The binder covers a largely hydrophobic surface on a bacterial Coenzyme Q-binding protein COQ10 START domain-containing protein. On one side are a loop and helix rich in isoleucine and tryptophan, and on the other are strands and a connecting loop edged with arginines. A 93-residue minibinder lays its first two helices across both.

Target sequence: MRSVLRMRMHAPAERIFALAADIERWPQRLPHYRYVRRLPDPRGERRFAMGARRGLIPVRWEAVQRPRPSDGVIEFEHVGGVTRGMQVAWRLDESDDGVEVSIEHDLRLRWQIIGEWVASRIIGPQFVEAIARRTLYRVKQLAEGGAA

Starting binder sequence: NILKQAIAEIQDFSGEMSDFIKETLTEWEELGVKDPEPLEELKGVLKAFRDFLLEVGTPVINASPPALSAGLKADVEQRIADINYYEALLDNN

All structures and outcomes here are predicted rather than measured, and real binding may differ. Each round makes substitutions in the working design, the best-ranked binder up to that point, and is compared with it.

## Round 1: P38A and F52I

Both substitutions are in binder helix 2, where P38 touches target L56 and F52 lies against target I114, W117 and V118. The pair ranks higher and becomes the working design. A38 keeps the L56 contact, I52 meets target R121, and binder I10 and L42 pick up target I114 and I57, respectively. The helices may settle more comfortably, but neither substitution can be credited alone.

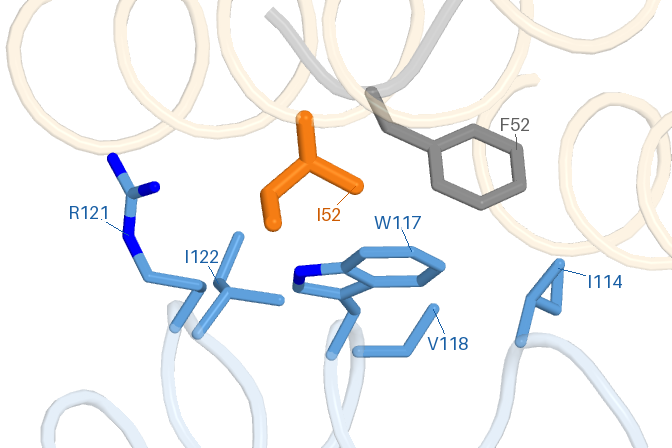
F52I beside target I114, W117, V118 and R121, with the old side chain gray, the new one orange and target residues blue. These views use one predicted model apiece and draw its polar contacts as dashes; the text counts only contacts that most of the models share.

## Round 2: F13W and E27T

In binder helix 1, F13 sits among target W111, I114 and V118, while E27 rests on target P58. The result is a large predicted loss. W13 keeps the same neighbours, T27 only grazes P58, and binder E16, L42 and F49 lose contacts. The larger ring may push the surfaces apart, or threonine may be too short for its site.

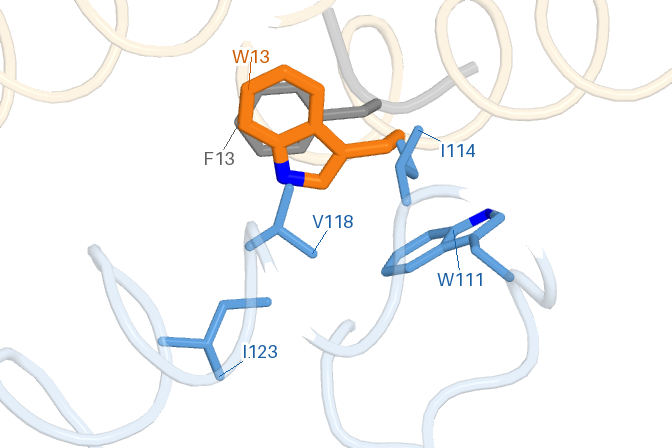
F13W among target W111, I114, V118 and I123.

## Round 3: E9Q

Binder E9, in helix 1, lies along target W111 to I114 and hydrogen bonds to the backbone of Q112, I113 and I114. With glutamine, the design ranks far lower. Q9 retains those hydrogen bonds but fits less closely against Q112. Backbone NH groups near the start of a helix favor a negative charge, so a neutral amide is probably a poor stand-in for the carboxylate.

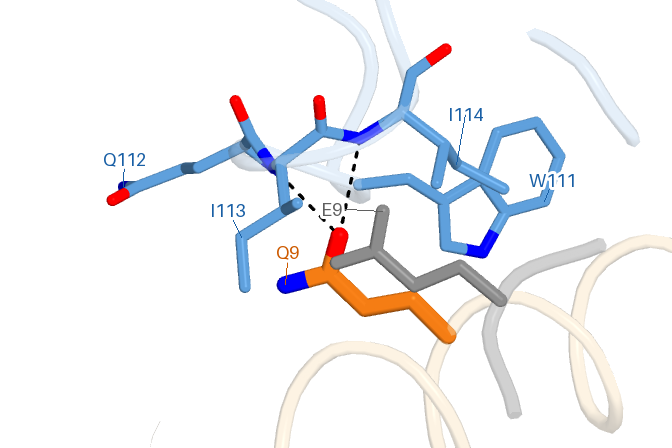
E9Q beside target W111, Q112, I113 and I114.

## Round 4: A6S

The methyl group of A6, in binder helix 1, touches target I113. Serine makes a much poorer predicted binder. S6 hardly reaches I113, and although some contacts appear elsewhere, binder F20 and L42 lose target F127 and I57, respectively. A hydroxyl probably suits this close, nonpolar spot badly.

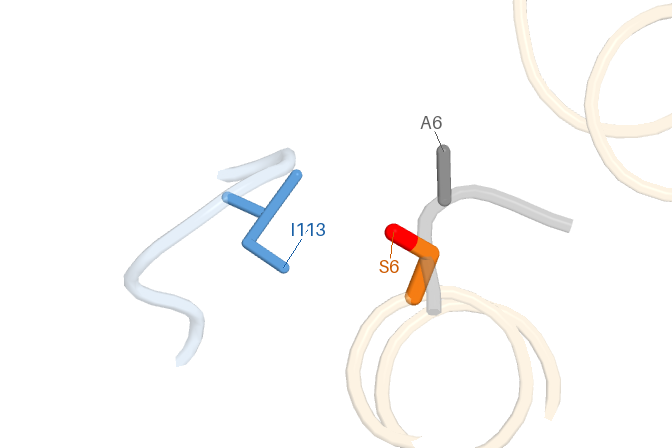
A6S next to target I113.

## Round 5: D12E and V56I

Binder D12, in helix 1, forms a salt bridge with target R110 and a hydrogen bond with target W111. Binder V56, in helix 2, touches target I114 and W117. The variant ranks worse. Both new residues keep these interactions, and binder E16 loses its packing against R110. The contacts do little to explain the result.

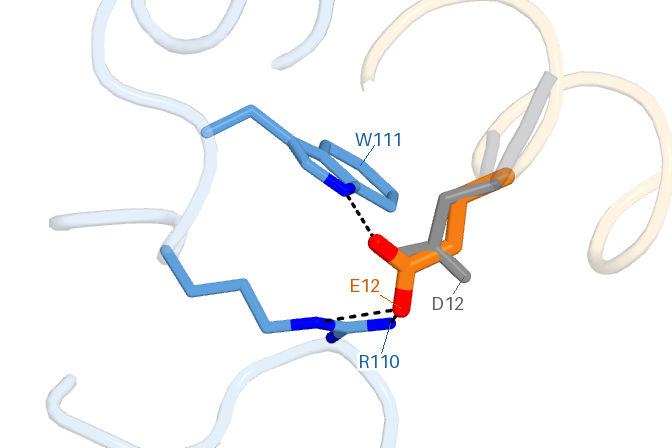
D12E with target R110 and W111.

## Round 6: A6Y and E9Q

Binder A6 touches target I113, and nearby E9 holds the backbone of target Q112 to I114. Replacing both brings a large predicted loss. The binder can no longer be placed reliably, so its contacts are unknown. E9Q alone is already costly but leaves a defined complex, which suggests that the bulky tyrosine adds a problem of its own.

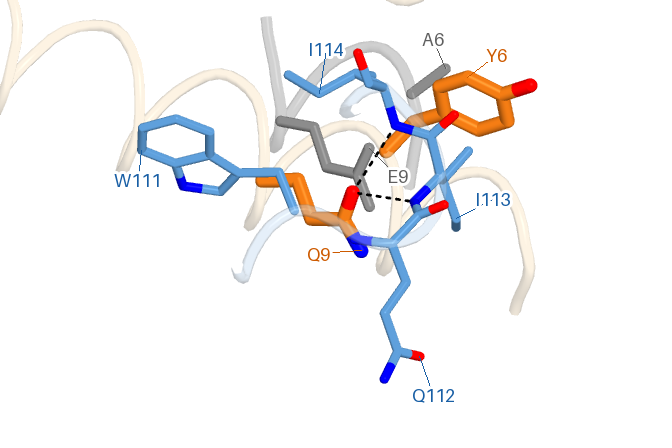
A6Y and E9Q with target W111, Q112, I113 and I114.

## Round 7: E9W and E41V

Binder E9 hydrogen bonds to the target backbone at Q112 to I114, whereas E41, in helix 2, only skims target R54 to I57. This variant ranks far lower, and its position on the target is uncertain. Tryptophan cannot mimic a carboxylate, making E9W the likelier cause, though E41V may contribute.

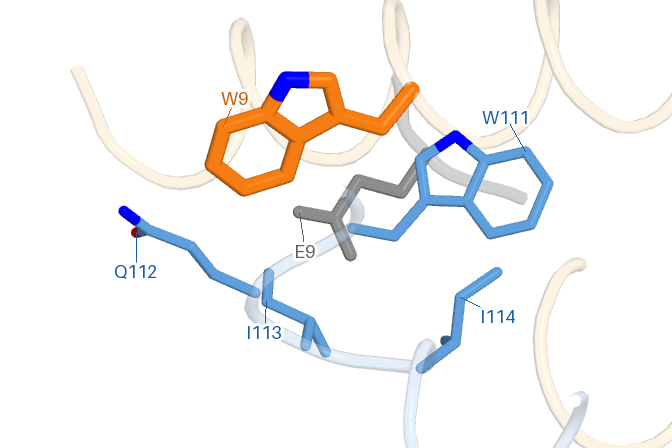
E9W with target W111, Q112, I113 and I114.

## Round 8: V56L

Binder V56 leans against target I114 and W117. Leucine leaves the ranking about level and is not kept. L56 has the same partners, while binder E16 gains a contact with target W111 and binder E27 a salt bridge with target R60. Valine seems to supply enough hydrophobic surface already.

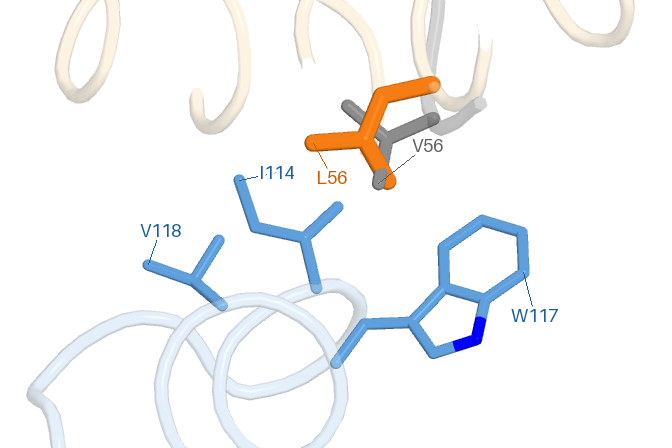
V56L near target I114, W117 and V118.

## Round 9: A48L

A48, in binder helix 2, offers just a methyl group to target I122. Leucine gives a predicted gain and joins the working design. L48 reaches both I122 and target Q126, binder E27 pairs with target R60, and binder D35 meets target L56. The longer nonpolar side chain probably fills space that alanine leaves open.

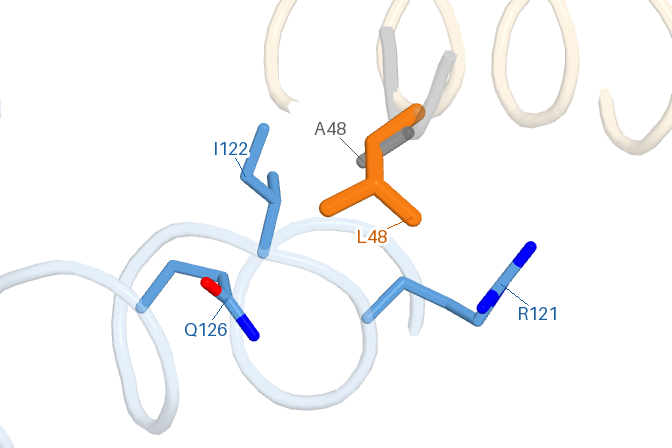
A48L beside target R121, I122 and Q126.

## Round 10: W28L and E55F

W28, in binder helix 1, covers target L56 and I57 and hydrogen bonds to the L56 backbone. E55, in binder helix 2, hydrogen bonds to target W117 and forms a salt bridge with target R121. The double substitution ranks much worse. L28 scarcely contacts L56, and F55 lies against W117 without the polar links. Either set of lost interactions could account for the drop.

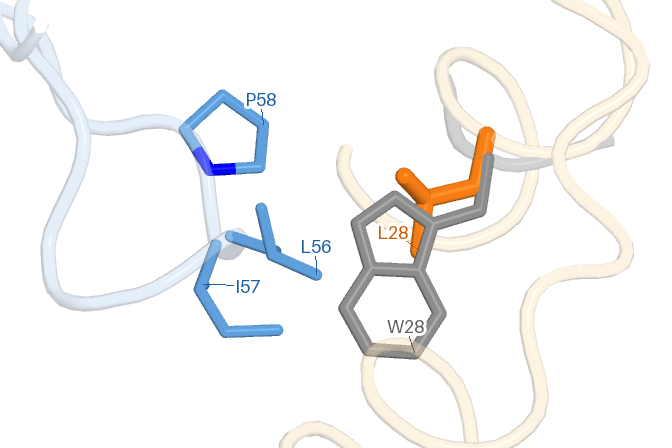
W28L beside target L56, I57 and P58.

## Round 11: D19E and I52F

Binder D19, in helix 1, has no lasting partner on the target, and binder I52 touches target R121 and I122. The ranking hardly moves, so the working design stays as it is. E19 remains unengaged, and the restored F52 returns to target I114, W117 and V118. Position 52 appears to accept either residue, hinting, without proof, that P38A matters more in round 1.

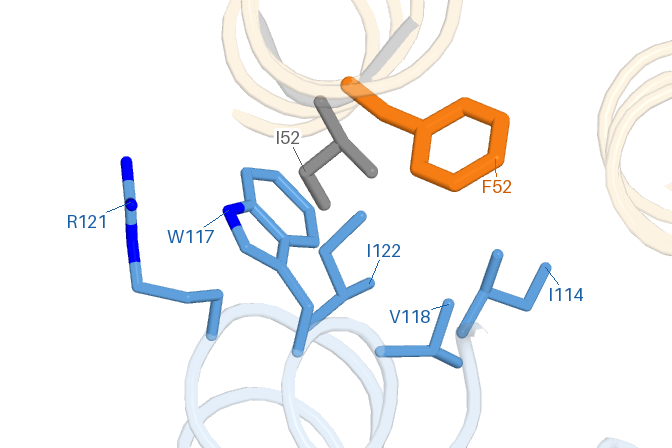
I52F among target I114, W117, V118, R121 and I122.

## Round 12: E41F and L42F

In binder helix 2, E41 now forms a salt bridge with target R54, hydrogen bonds to the backbone of target G55 and L56, and shares target I57 with binder L42. The variant is a better predicted binder, and both substitutions are carried forward. F41 lies against R54 and I57, and F42 against I57. The polar links at position 41 disappear, as do salt bridges from binder E27 to target R34 and R60. Aromatic cover around I57 may outweigh these losses, though each ring's share is unknown.

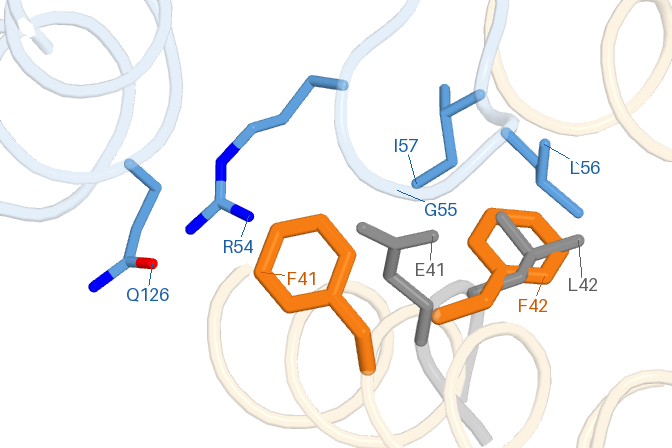
E41F and L42F around target R54, G55, L56 and I57.

## Round 13: E55I

Binder E55 links target W117 and R121 through a hydrogen bond and a salt bridge. Isoleucine ranks lower. I55 still touches W117 but can form neither bond. As with phenylalanine in round 10, nonpolar contact alone seems not to replace what glutamate provides.

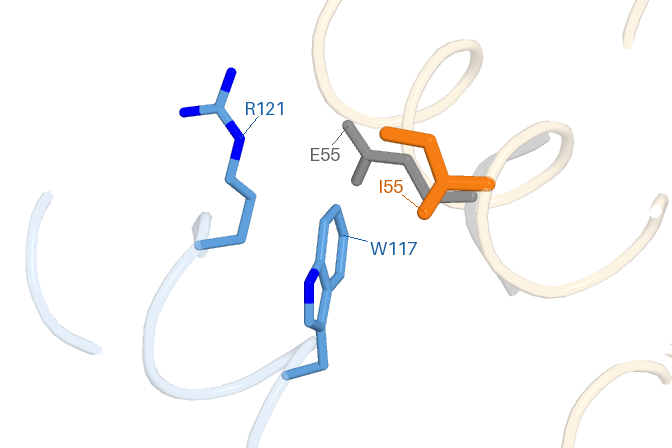
E55I with target W117 and R121.

## Round 14: V45Y and L48W

On neighbouring turns of binder helix 2, V45 touches target F127 and L48 touches target I122. A large predicted loss follows. Y45 meets target I123 instead, while W48 contacts target R121 and I122 and hydrogen bonds to the R121 backbone. Binder F20 leaves target I57 and V59 for V82, suggesting that one or both large rings force the binder to shift.

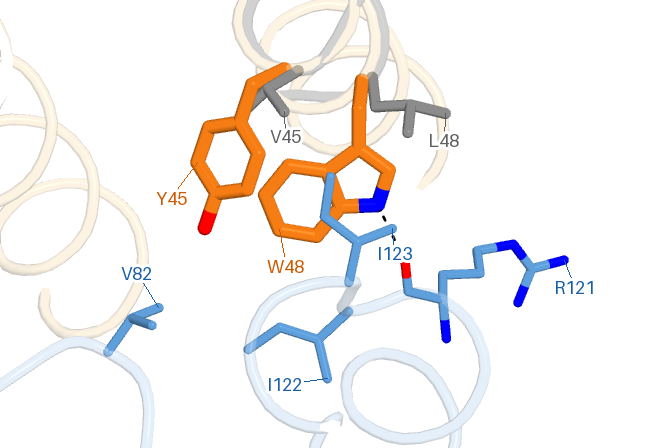
V45Y and L48W near target V82, R121, I122 and I123, with the old binder laid onto the new pose.

## Round 15: V45I

Binder V45, which rests on target F127, grows by one carbon. The ranking is essentially unchanged, and valine stays. I45 reaches target I122 and Q126 as well as F127. There appears to be room for modest growth, but the added contacts bring no clear predicted benefit.

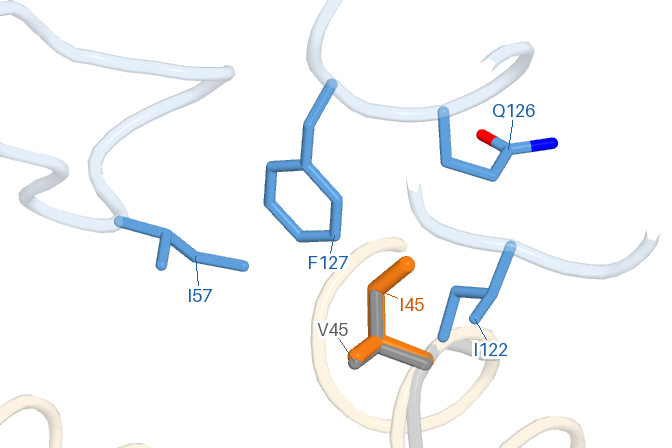
V45I among target I57, I122, Q126 and F127.

## Round 16: E16L

E16, in binder helix 1, forms a salt bridge with target R110. Leucine ranks about the same and is not adopted. L16 touches target W111 instead. The nonpolar contact may offset the lost charge pair, or binder D12 may be partner enough for R110.

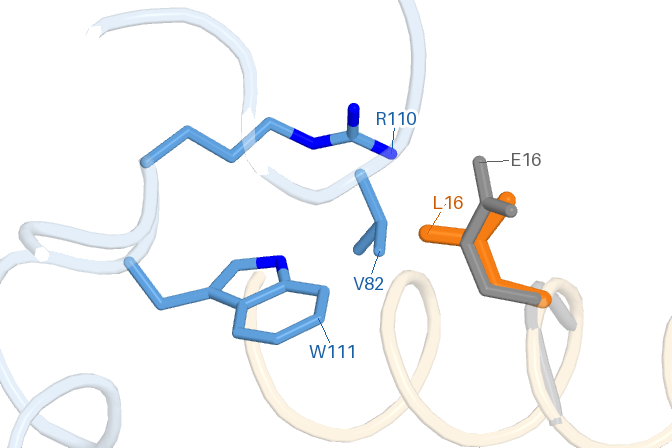
E16L near target V82, R110 and W111.

## Round 17: V56I

Binder V56, against target I114 and W117, now changes to isoleucine on its own. There is no appreciable change in rank, and valine is retained. I56 keeps both partners. This points to D12E as the likelier source of the loss in round 5, although the working design has changed since then.

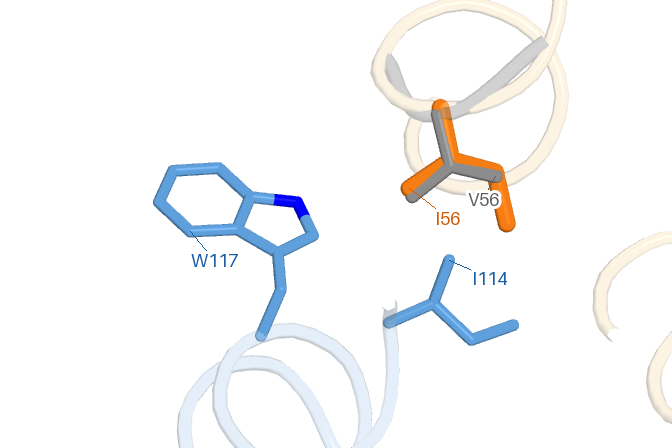
V56I beside target I114 and W117.

## The resulting design

The best design overall comes from round 12 and carries P38A, E41F, L42F, A48L and F52I. It ranks far higher than the starting binder, and its interface is predicted with confidence.

Final binder sequence: NILKQAIAEIQDFSGEMSDFIKETLTEWEELGVKDPEALEFFKGVLKLFRDILLEVGTPVINASPPALSAGLKADVEQRIADINYYEALLDNN

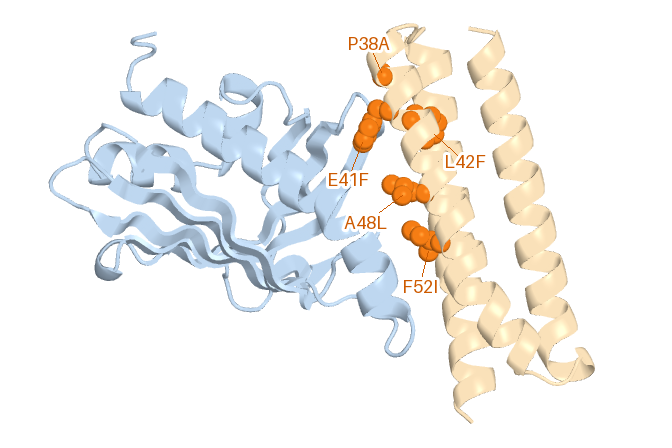
The whole final complex, with the target pale blue, the binder pale orange and side chains that differ from the start as orange spheres.

## What this target wants

The predictions favor a hydrophobic face held in place by specific polar interactions. On the binder, the clearest requirement is glutamate at position 9, facing the backbone of target Q112 to I114, with a small nonpolar alanine at position 6 against target I113. Binder position 55 favors glutamate for target W117 and R121. Binder D12, beside target R110 and W111, and W28, on the target L56 backbone, also look worth keeping, as do F13 and E27, though the evidence for these comes from paired substitutions.

Along binder helix 2, the predictions favor leucine at 48 against target I122, and the phenylalanine pair at 41 and 42 around target I57. Alanine at 38, beside target L56, belongs to a favorable pair as well. Other binder positions allow some choice: valine or isoleucine at 45, isoleucine or phenylalanine at 52, valine, leucine or isoleucine at 56, and glutamate or leucine at 16.

The changes to avoid in the binder are removing the carboxylate at 9 or 55, placing a polar or probably a bulky residue at 6, and putting large aromatics at 45 and 48 together. Extra contacts alone do not ensure better predicted binding, and even a conservative substitution can be costly where charge or close fit matters.